Scientist: This site on a bacterial DUF2203 domain-containing protein mixes charged side chains with hydrophobic ones, so a binder has to cover greasy surface without leaving buried polar groups unpaired. Our binder is a nanobody, numbered sequentially along its chain rather than by an antibody scheme.

The target is: MPRLSKRTFSYDEAISLFPHVRDLTRAAVQQIETLVHTLESRGELETRRQELEEAQERIFRAWAQRVQALGAEVKGPWLVDWDSGDGYYCWRFPEEALAFFHSYEDGFAGRLPIN

The starting nanobody is: EVQLVESGGGLVQPGGSLRLSCAASGFTVKSHIMAWFRQAPGKEREGVSGIFSLANYTYYADSVKGRFTISSDNAKNTVYLQMNSLRPEDTAVYYCARSLIIRPGGLDPEQYDYWGKGTLVTVSS

A model of the two together, with the target as the first chain:
């Protein structure tokens, strides 16, 4: 059974959801960075590496689930696409705005600014 | 203790193929961004390809896209680089690298905190 298709979005619909996705993503990234910095400052980075690995995976998966629950698609760390029906509105942390679009074929590397 | 051990380099003719392996220990490759970089004599180290298997995310430098394929075997804790249609300009020492913090799409060597010793690939007729 193929994965169920996600909702499609107009640009205005994607824009209305974007601040929430941006905030979720900033929070996830900050959680990981804070944990790494805390372990580094204590000299525990290697001795507690398994804990770090499990936390990073848990934080990433929880973030991905929240983004997917809004109907957007996770295409990588920290890359979110909104399916428009003929391509993707495309955002990657830490970009400040939802400002790029690419065809289904071109992918992230071929994305162009939205006017 | 973190270790990254590359293997599979060698001498190959133009148009040939090689498969590089990066055996990792001391951490789980599945939970990290893993990458291949290369450095030719007299040049700066440049990113070749990367993988984040949790998201099924792979990326490639433009110069190798379509010719090289990165993959992982998480059960063996090993990352591979399949290099096809090799050209003389692919001659370099190839390094496996790990990023501890999950960061977007990095071909920037500053984003990587652990590096293997490298394996030499020579493409020559």

How do they meet?

Colleague: Every structure here is a model, and every outcome is a prediction drawn from those models, not a measurement. The binder's CDR1 loop lies against the target's charged helical residues R49, E53 and E57. CDR2 covers target F60, G76 and P77, while CDR3 reaches target V36, L45, Q56 and W78.

Scientist: What does F27P/F52M do?

Colleague: It ranks about the same, so the parent sequence stays. In CDR1, proline gives up the packing of F27 against target R49. In CDR2, flexible M52 keeps the phenylalanine's contacts with target F60 and P77 and adds E57. The binder shifts, trading hydrogen bonds from T28 to target E53 for bonds from the CDR2 backbone to target E57. Gains and losses may cancel.

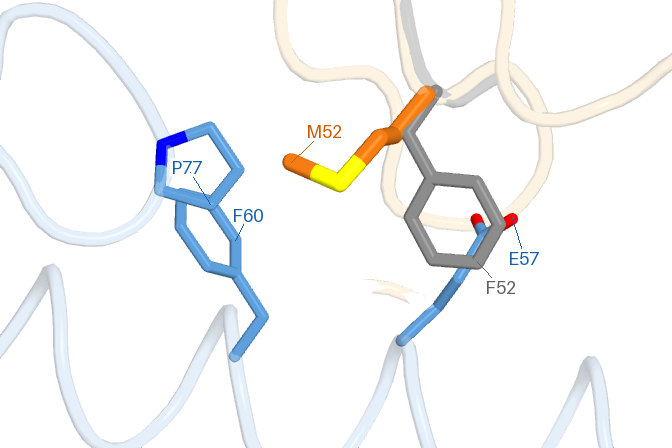
F52M near target E57, F60 and P77, with the old binder overlaid on the new pose, the old side chain gray, the new one orange and target residues blue. Dashes in these pictures mark polar contacts in a single prediction; the text goes by what most predictions agree on, which may be fewer bonds.

Scientist: And S53I/A55T/S99A?

Colleague: Predicted affinity increases greatly, and this becomes the parent sequence. In CDR2, T55 rests against target F60 as alanine does, but its hydroxyl also hydrogen-bonds to the backbone of target K75. Binder positions 53 and 99 make no steady contact before or after. In CDR1, G26 and H32 gain hydrogen bonds to target R49 and E53 respectively, while T28 loses its bonds. The threonine is a plausible contributor, but no variant isolates it.

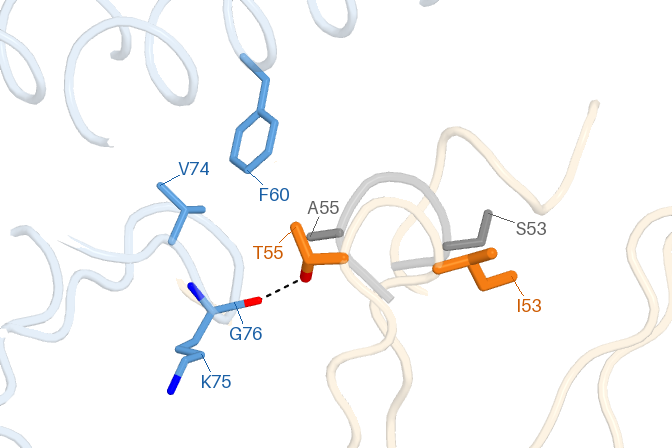
A55T and S53I with target F60, V74, K75 and G76.

Scientist: What about S31W in CDR1?

Colleague: It ranks worse and is dropped. Serine hydrogen-bonds to target E57, whereas tryptophan lies against target E57 and R61. The hydrogen bonds from binder G26 and H32 also disappear. The bulky ring may unsettle this polar patch more than a new salt bridge between binder R98 and target E53 can repay.

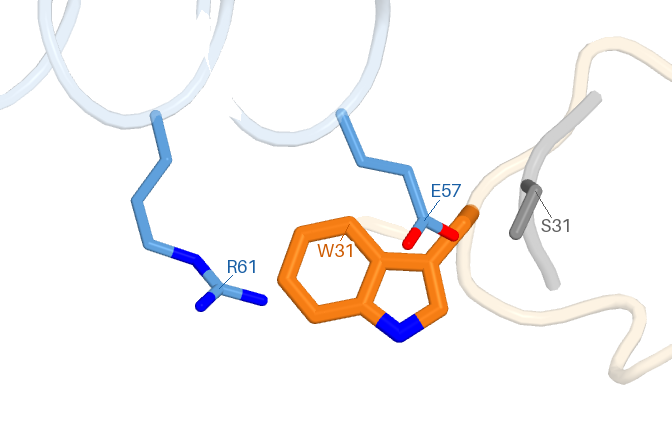
S31W with target E57 and R61.

Scientist: How does F52L fare?

Colleague: The modelled interaction gets weaker. Leucine touches the same target residues as phenylalanine, F60, G76 and P77, so the partners alone don't explain it. A broad ring may cover that surface more fully, although CDR1 also rearranges its polar contacts.

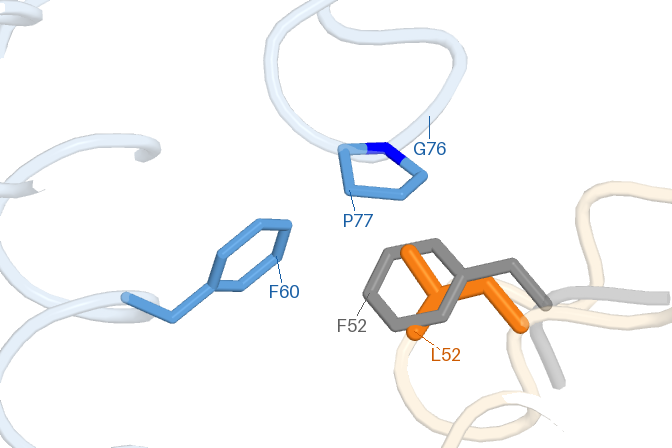
F52L with target F60, G76 and P77.

Scientist: And F52V at the same position?

Colleague: That is computed to be unfavorable too, so F52 stays. Valine reaches only target P77, losing F60 and G76, and CDR1 rearranges as it does with leucine. Since the longer methionine is tolerated in the earlier pair of mutations, reach and shape seem to matter beyond hydrophobicity.

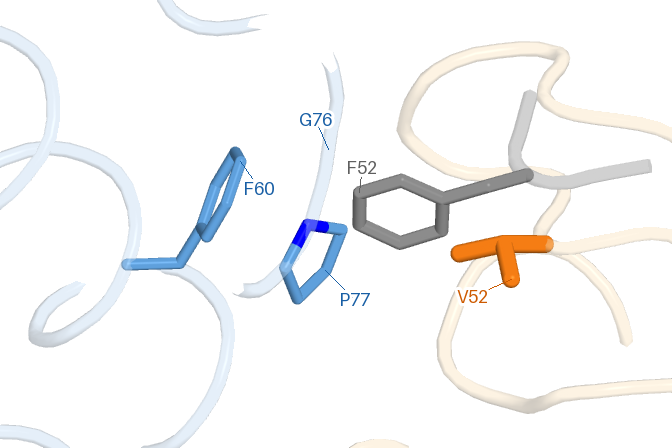
F52V with target F60, G76 and P77.

Scientist: What happens with Y57F/L100H/I102F?

Colleague: It ranks far worse and is discarded. In CDR3, L100 nestles against target L45, R49 and L52 and bonds through its backbone to Q56; histidine holds none of this. Binder I102 contacts target Q56, F60, P77 and W78, with backbone hydrogen bonds to Q56 and W78, but phenylalanine meets only target I32. In CDR2, F57 trades target G76 for F108. The CDR3 losses look the likelier cause, perhaps through added polarity and bulk.

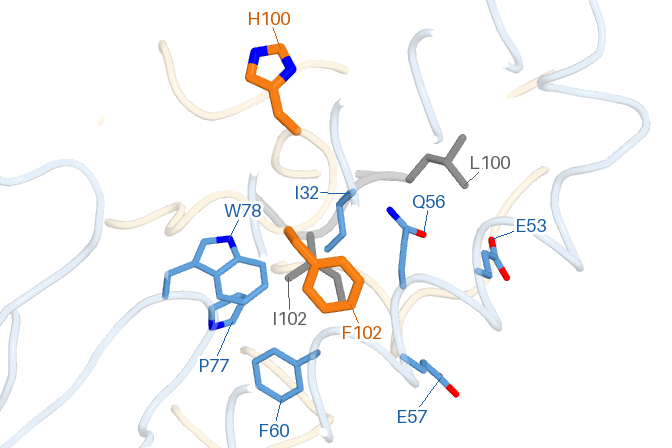
I102F and L100H with target I32, Q56, F60, P77, W78 and nearby residues.

Scientist: What does I33Q do in CDR1?

Colleague: It is predicted to stabilize the complex and joins the parent sequence. Glutamine sits against target P77 just as isoleucine does, and binder R103 loses a salt bridge to target E33. These contacts don't explain the gain.

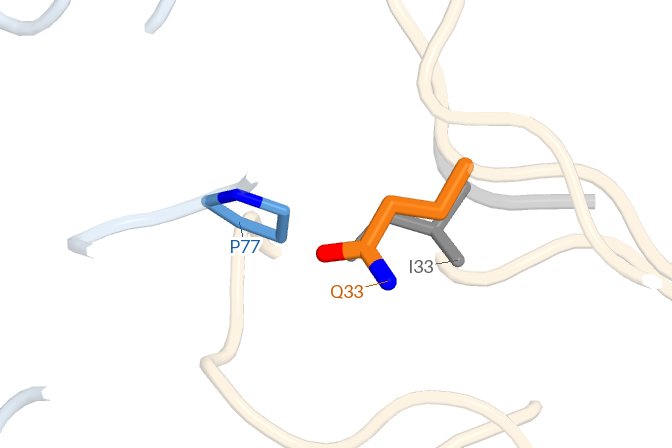
I33Q with target P77.

Scientist: How about L100M/G105K/G106A, all in CDR3?

Colleague: Predicted affinity decreases sharply, so none is kept. M100 retains most of leucine's contacts but loses target R49. K105 grazes target R92 as glycine does, while A106 loses that marginal contact. Binder I102 also loses its backbone hydrogen bond to target W78. Glycine allows backbone angles that other residues resist, so replacing it may distort the loop.

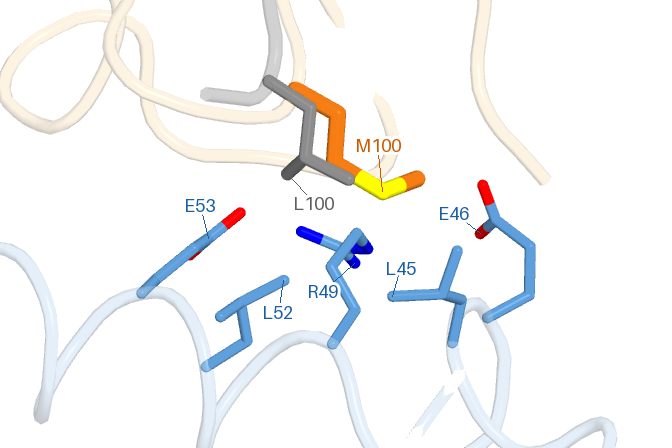
L100M with target L45, E46, R49, L52 and E53.

Scientist: And G106W by itself?

Colleague: It is computed to be strongly unfavorable, and glycine stays. G106 only brushes target R92; tryptophan settles against target P77, while binder L100 loses target R49. Both variants replacing G106 fare badly, which suggests that the loop needs its small size or flexibility.

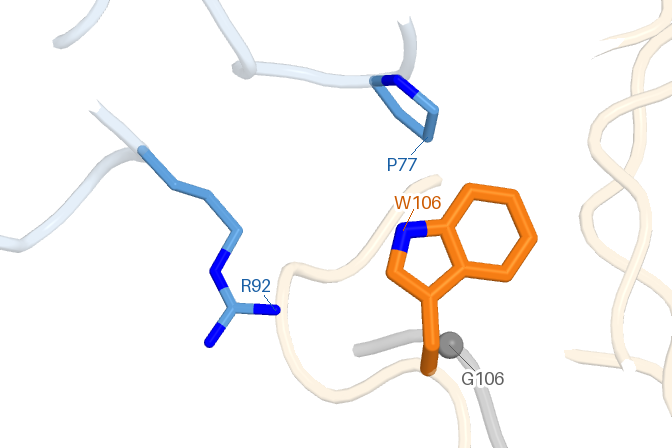
G106W with target P77 and R92.

Scientist: What comes of H32Y/T55A/Y57F?

Colleague: The modelled interaction gets much weaker, leaving the parent sequence unchanged. Y32 loses histidine's hydrogen bond to target E53 and only skims the surface. A55 loses threonine's contacts with target K75 and F60. F57 hardly reaches target G76, where tyrosine covers K75, G76 and L79. The whole binder shifts, so blame is hard to assign, though the lost hydrogen bonds may help to position it.

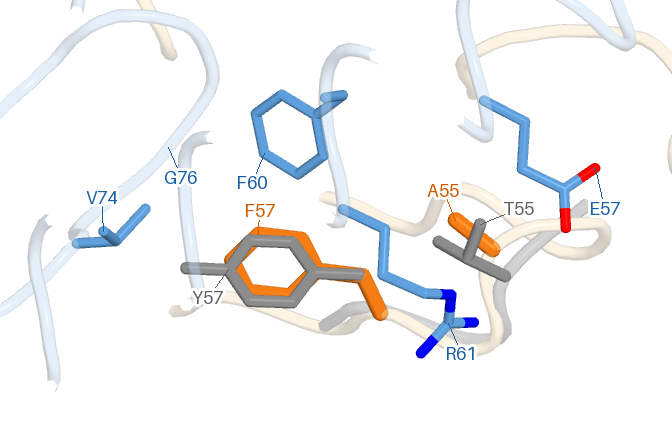
Y57F and T55A with target E57, F60, R61, V74 and G76, the old binder overlaid on the new pose.

Scientist: What about F52T/P104T?

Colleague: It ranks far worse and is set aside. In the parent sequence, F52 covers target F60, G76 and P77, while P104 in CDR3 rests against target R92 and F93, with a backbone hydrogen bond to R92. The variant cannot be placed reliably, so its contacts are unknown. Losing both an aromatic surface and proline's rigidity is a possible reason.

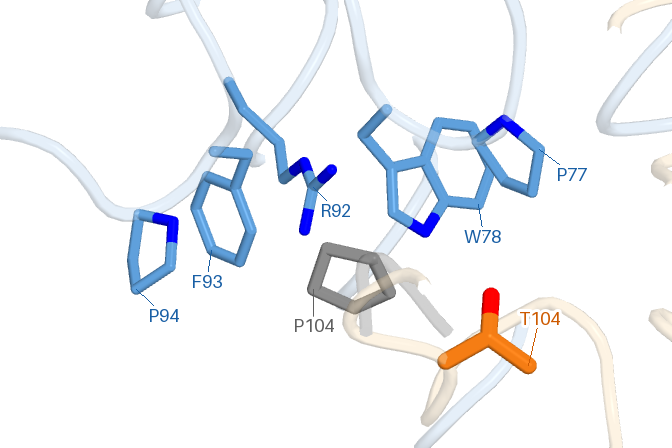
P104T with target P77, W78, R92, F93 and P94.

Scientist: And G26D/L100K?

Colleague: That pair is predicted to destabilize the complex greatly and is not kept. In CDR1, D26 loses glycine's backbone hydrogen bond to target R49. K100 merely grazes that arginine, giving up leucine's packing and its backbone bond to target Q56. Lysine probably suits this spot poorly, bringing positive charge toward leucines and an arginine, though its effect isn't isolated.

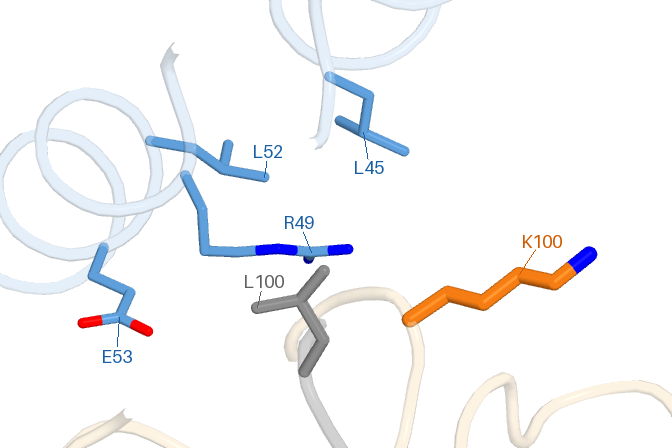
L100K with target L45, R49, L52 and E53.

Scientist: How does H32S/Y57F do?

Colleague: Predicted affinity increases, and both mutations enter the parent sequence. S32 gives up histidine's contacts with target E53. F57 keeps tyrosine's contacts with target K75, G76 and L79 and adds P77 and F108, while binder T55 gains target G76. Without its hydroxyl, the ring may fit this hydrophobic patch better. Yet Y57F also appears in two poorly ranked variants and never alone, so the accompanying mutations matter.

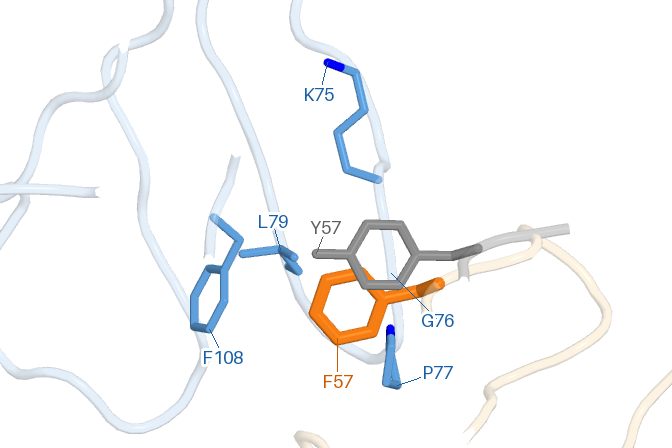
Y57F with target K75, G76, P77, L79 and F108.

Scientist: What does L54M/G105L give?

Colleague: Predicted affinity is essentially unchanged, so neither is adopted. In CDR2, methionine extends leucine's contact with target F60 to E57 and R61. In CDR3, L105 loses glycine's backbone hydrogen bond to target R92, and neighboring P104 loses its own, at little apparent cost.

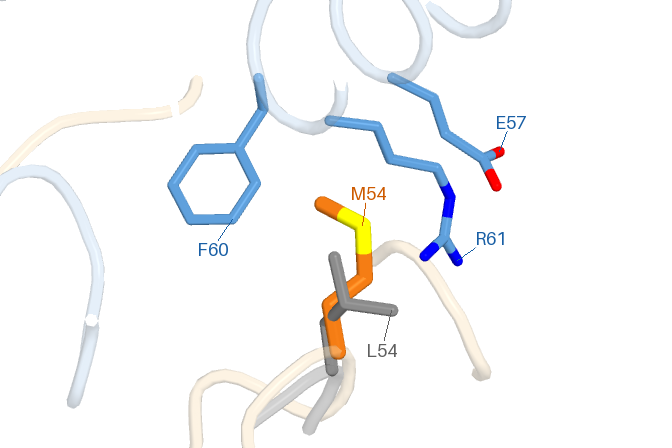
L54M, from L54M/G105L, with target E57, F60 and R61.

Scientist: And L54M alone?

Colleague: It also ranks about level, and leucine stays. Methionine again adds target E57 and R61, while binder T55 loses target G76. Touching more residues need not improve a prediction. The comparison also suggests that G105L is roughly neutral.

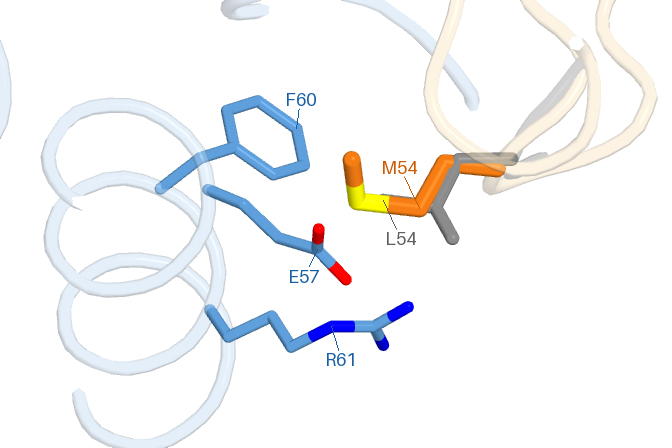
L54M alone with target E57, F60 and R61.

Scientist: What about I53V in CDR2?

Colleague: The modelled interaction holds steady, and the parent sequence keeps isoleucine. Neither side chain makes lasting contact with the target, which is consistent with a small trim mattering little.

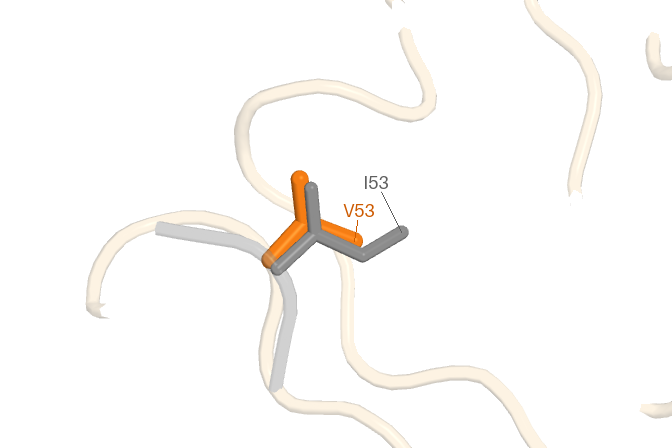
I53V, with no target residue close enough to draw.

Scientist: How does F27Y/T55H/R103K turn out?

Colleague: It is computed to be highly unfavorable and is dropped. Binder positions 27 and 103 make only glancing contacts before and after. H55 leans against target F60, losing threonine's hydrogen bond to the K75 backbone and its packing against G76. Nearby, binder F52 loses target G76, and F57 loses target L79 and F108. The larger histidine may displace CDR2, though the other mutations could contribute.

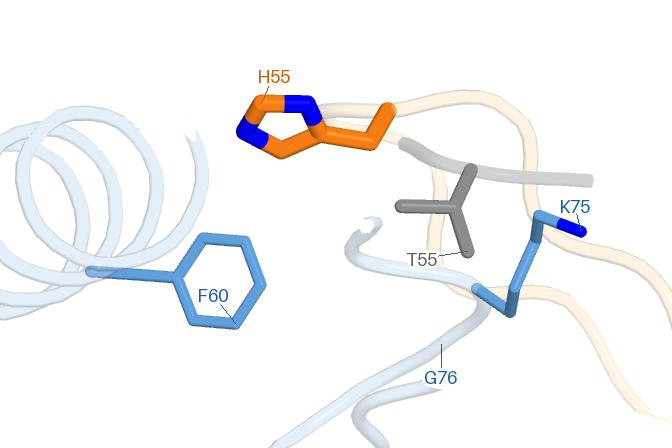
T55H with target F60, K75 and G76.

Scientist: Which design ranks best overall?

Colleague: The one carrying H32S/I33Q/S53I/A55T/Y57F/S99A. It ranks far better than the start, and its interface is predicted with confidence.

Its sequence is: EVQLVESGGGLVQPGGSLRLSCAASGFTVKSSQMAWFRQAPGKEREGVSGIFILTNFTYYADSVKGRFTISSDNAKNTVYLQMNSLRPEDTAVYYCARALIIRPGGLDPEQYDYWGKGTLVTVSS

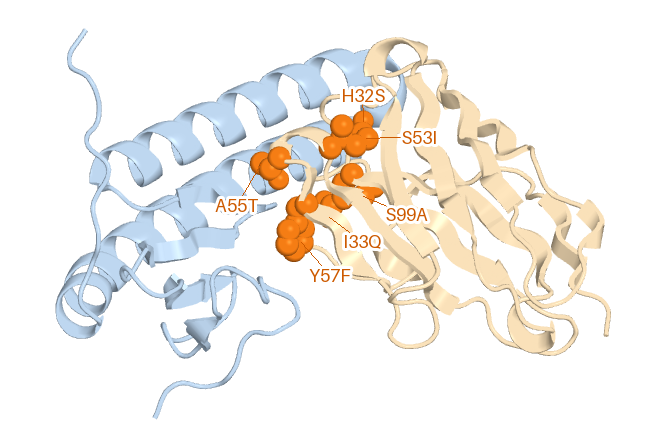
The whole final complex, with the target pale blue, the binder pale orange and side chains that differ from the start as orange spheres.

Scientist: So what does this target want from a binder?

Colleague: The predictions favor closely fitted hydrophobic packing, supported by hydrogen bonds involving the backbone. In CDR2, that means aromatic F52 over target F60, G76 and P77, a small hydroxyl-bearing T55 beside the target K75 backbone, and F57, alongside S32 in CDR1, reaching target L79 and F108.

In CDR3, they favor aliphatic side chains: L100 against target L45, R49 and L52, I101 against target I32 and V36, and I102 against target Q56, F60, P77 and W78. Binder P104 meets target R92 and F93, with glycine preferred at 106. At the charged edge, small G26 and S31 hydrogen-bond to target R49 and E57 respectively, and binder R98 pairs with target E53.

Binder positions 53 and 54 tolerate conservative mutations. The predictions argue against smaller branched residues at 52 and tryptophan at 31 or 106. Less certainly, because the evidence comes from combined mutations, they also disfavor polar or charged residues at 100, an aromatic ring at 102, and replacing T55.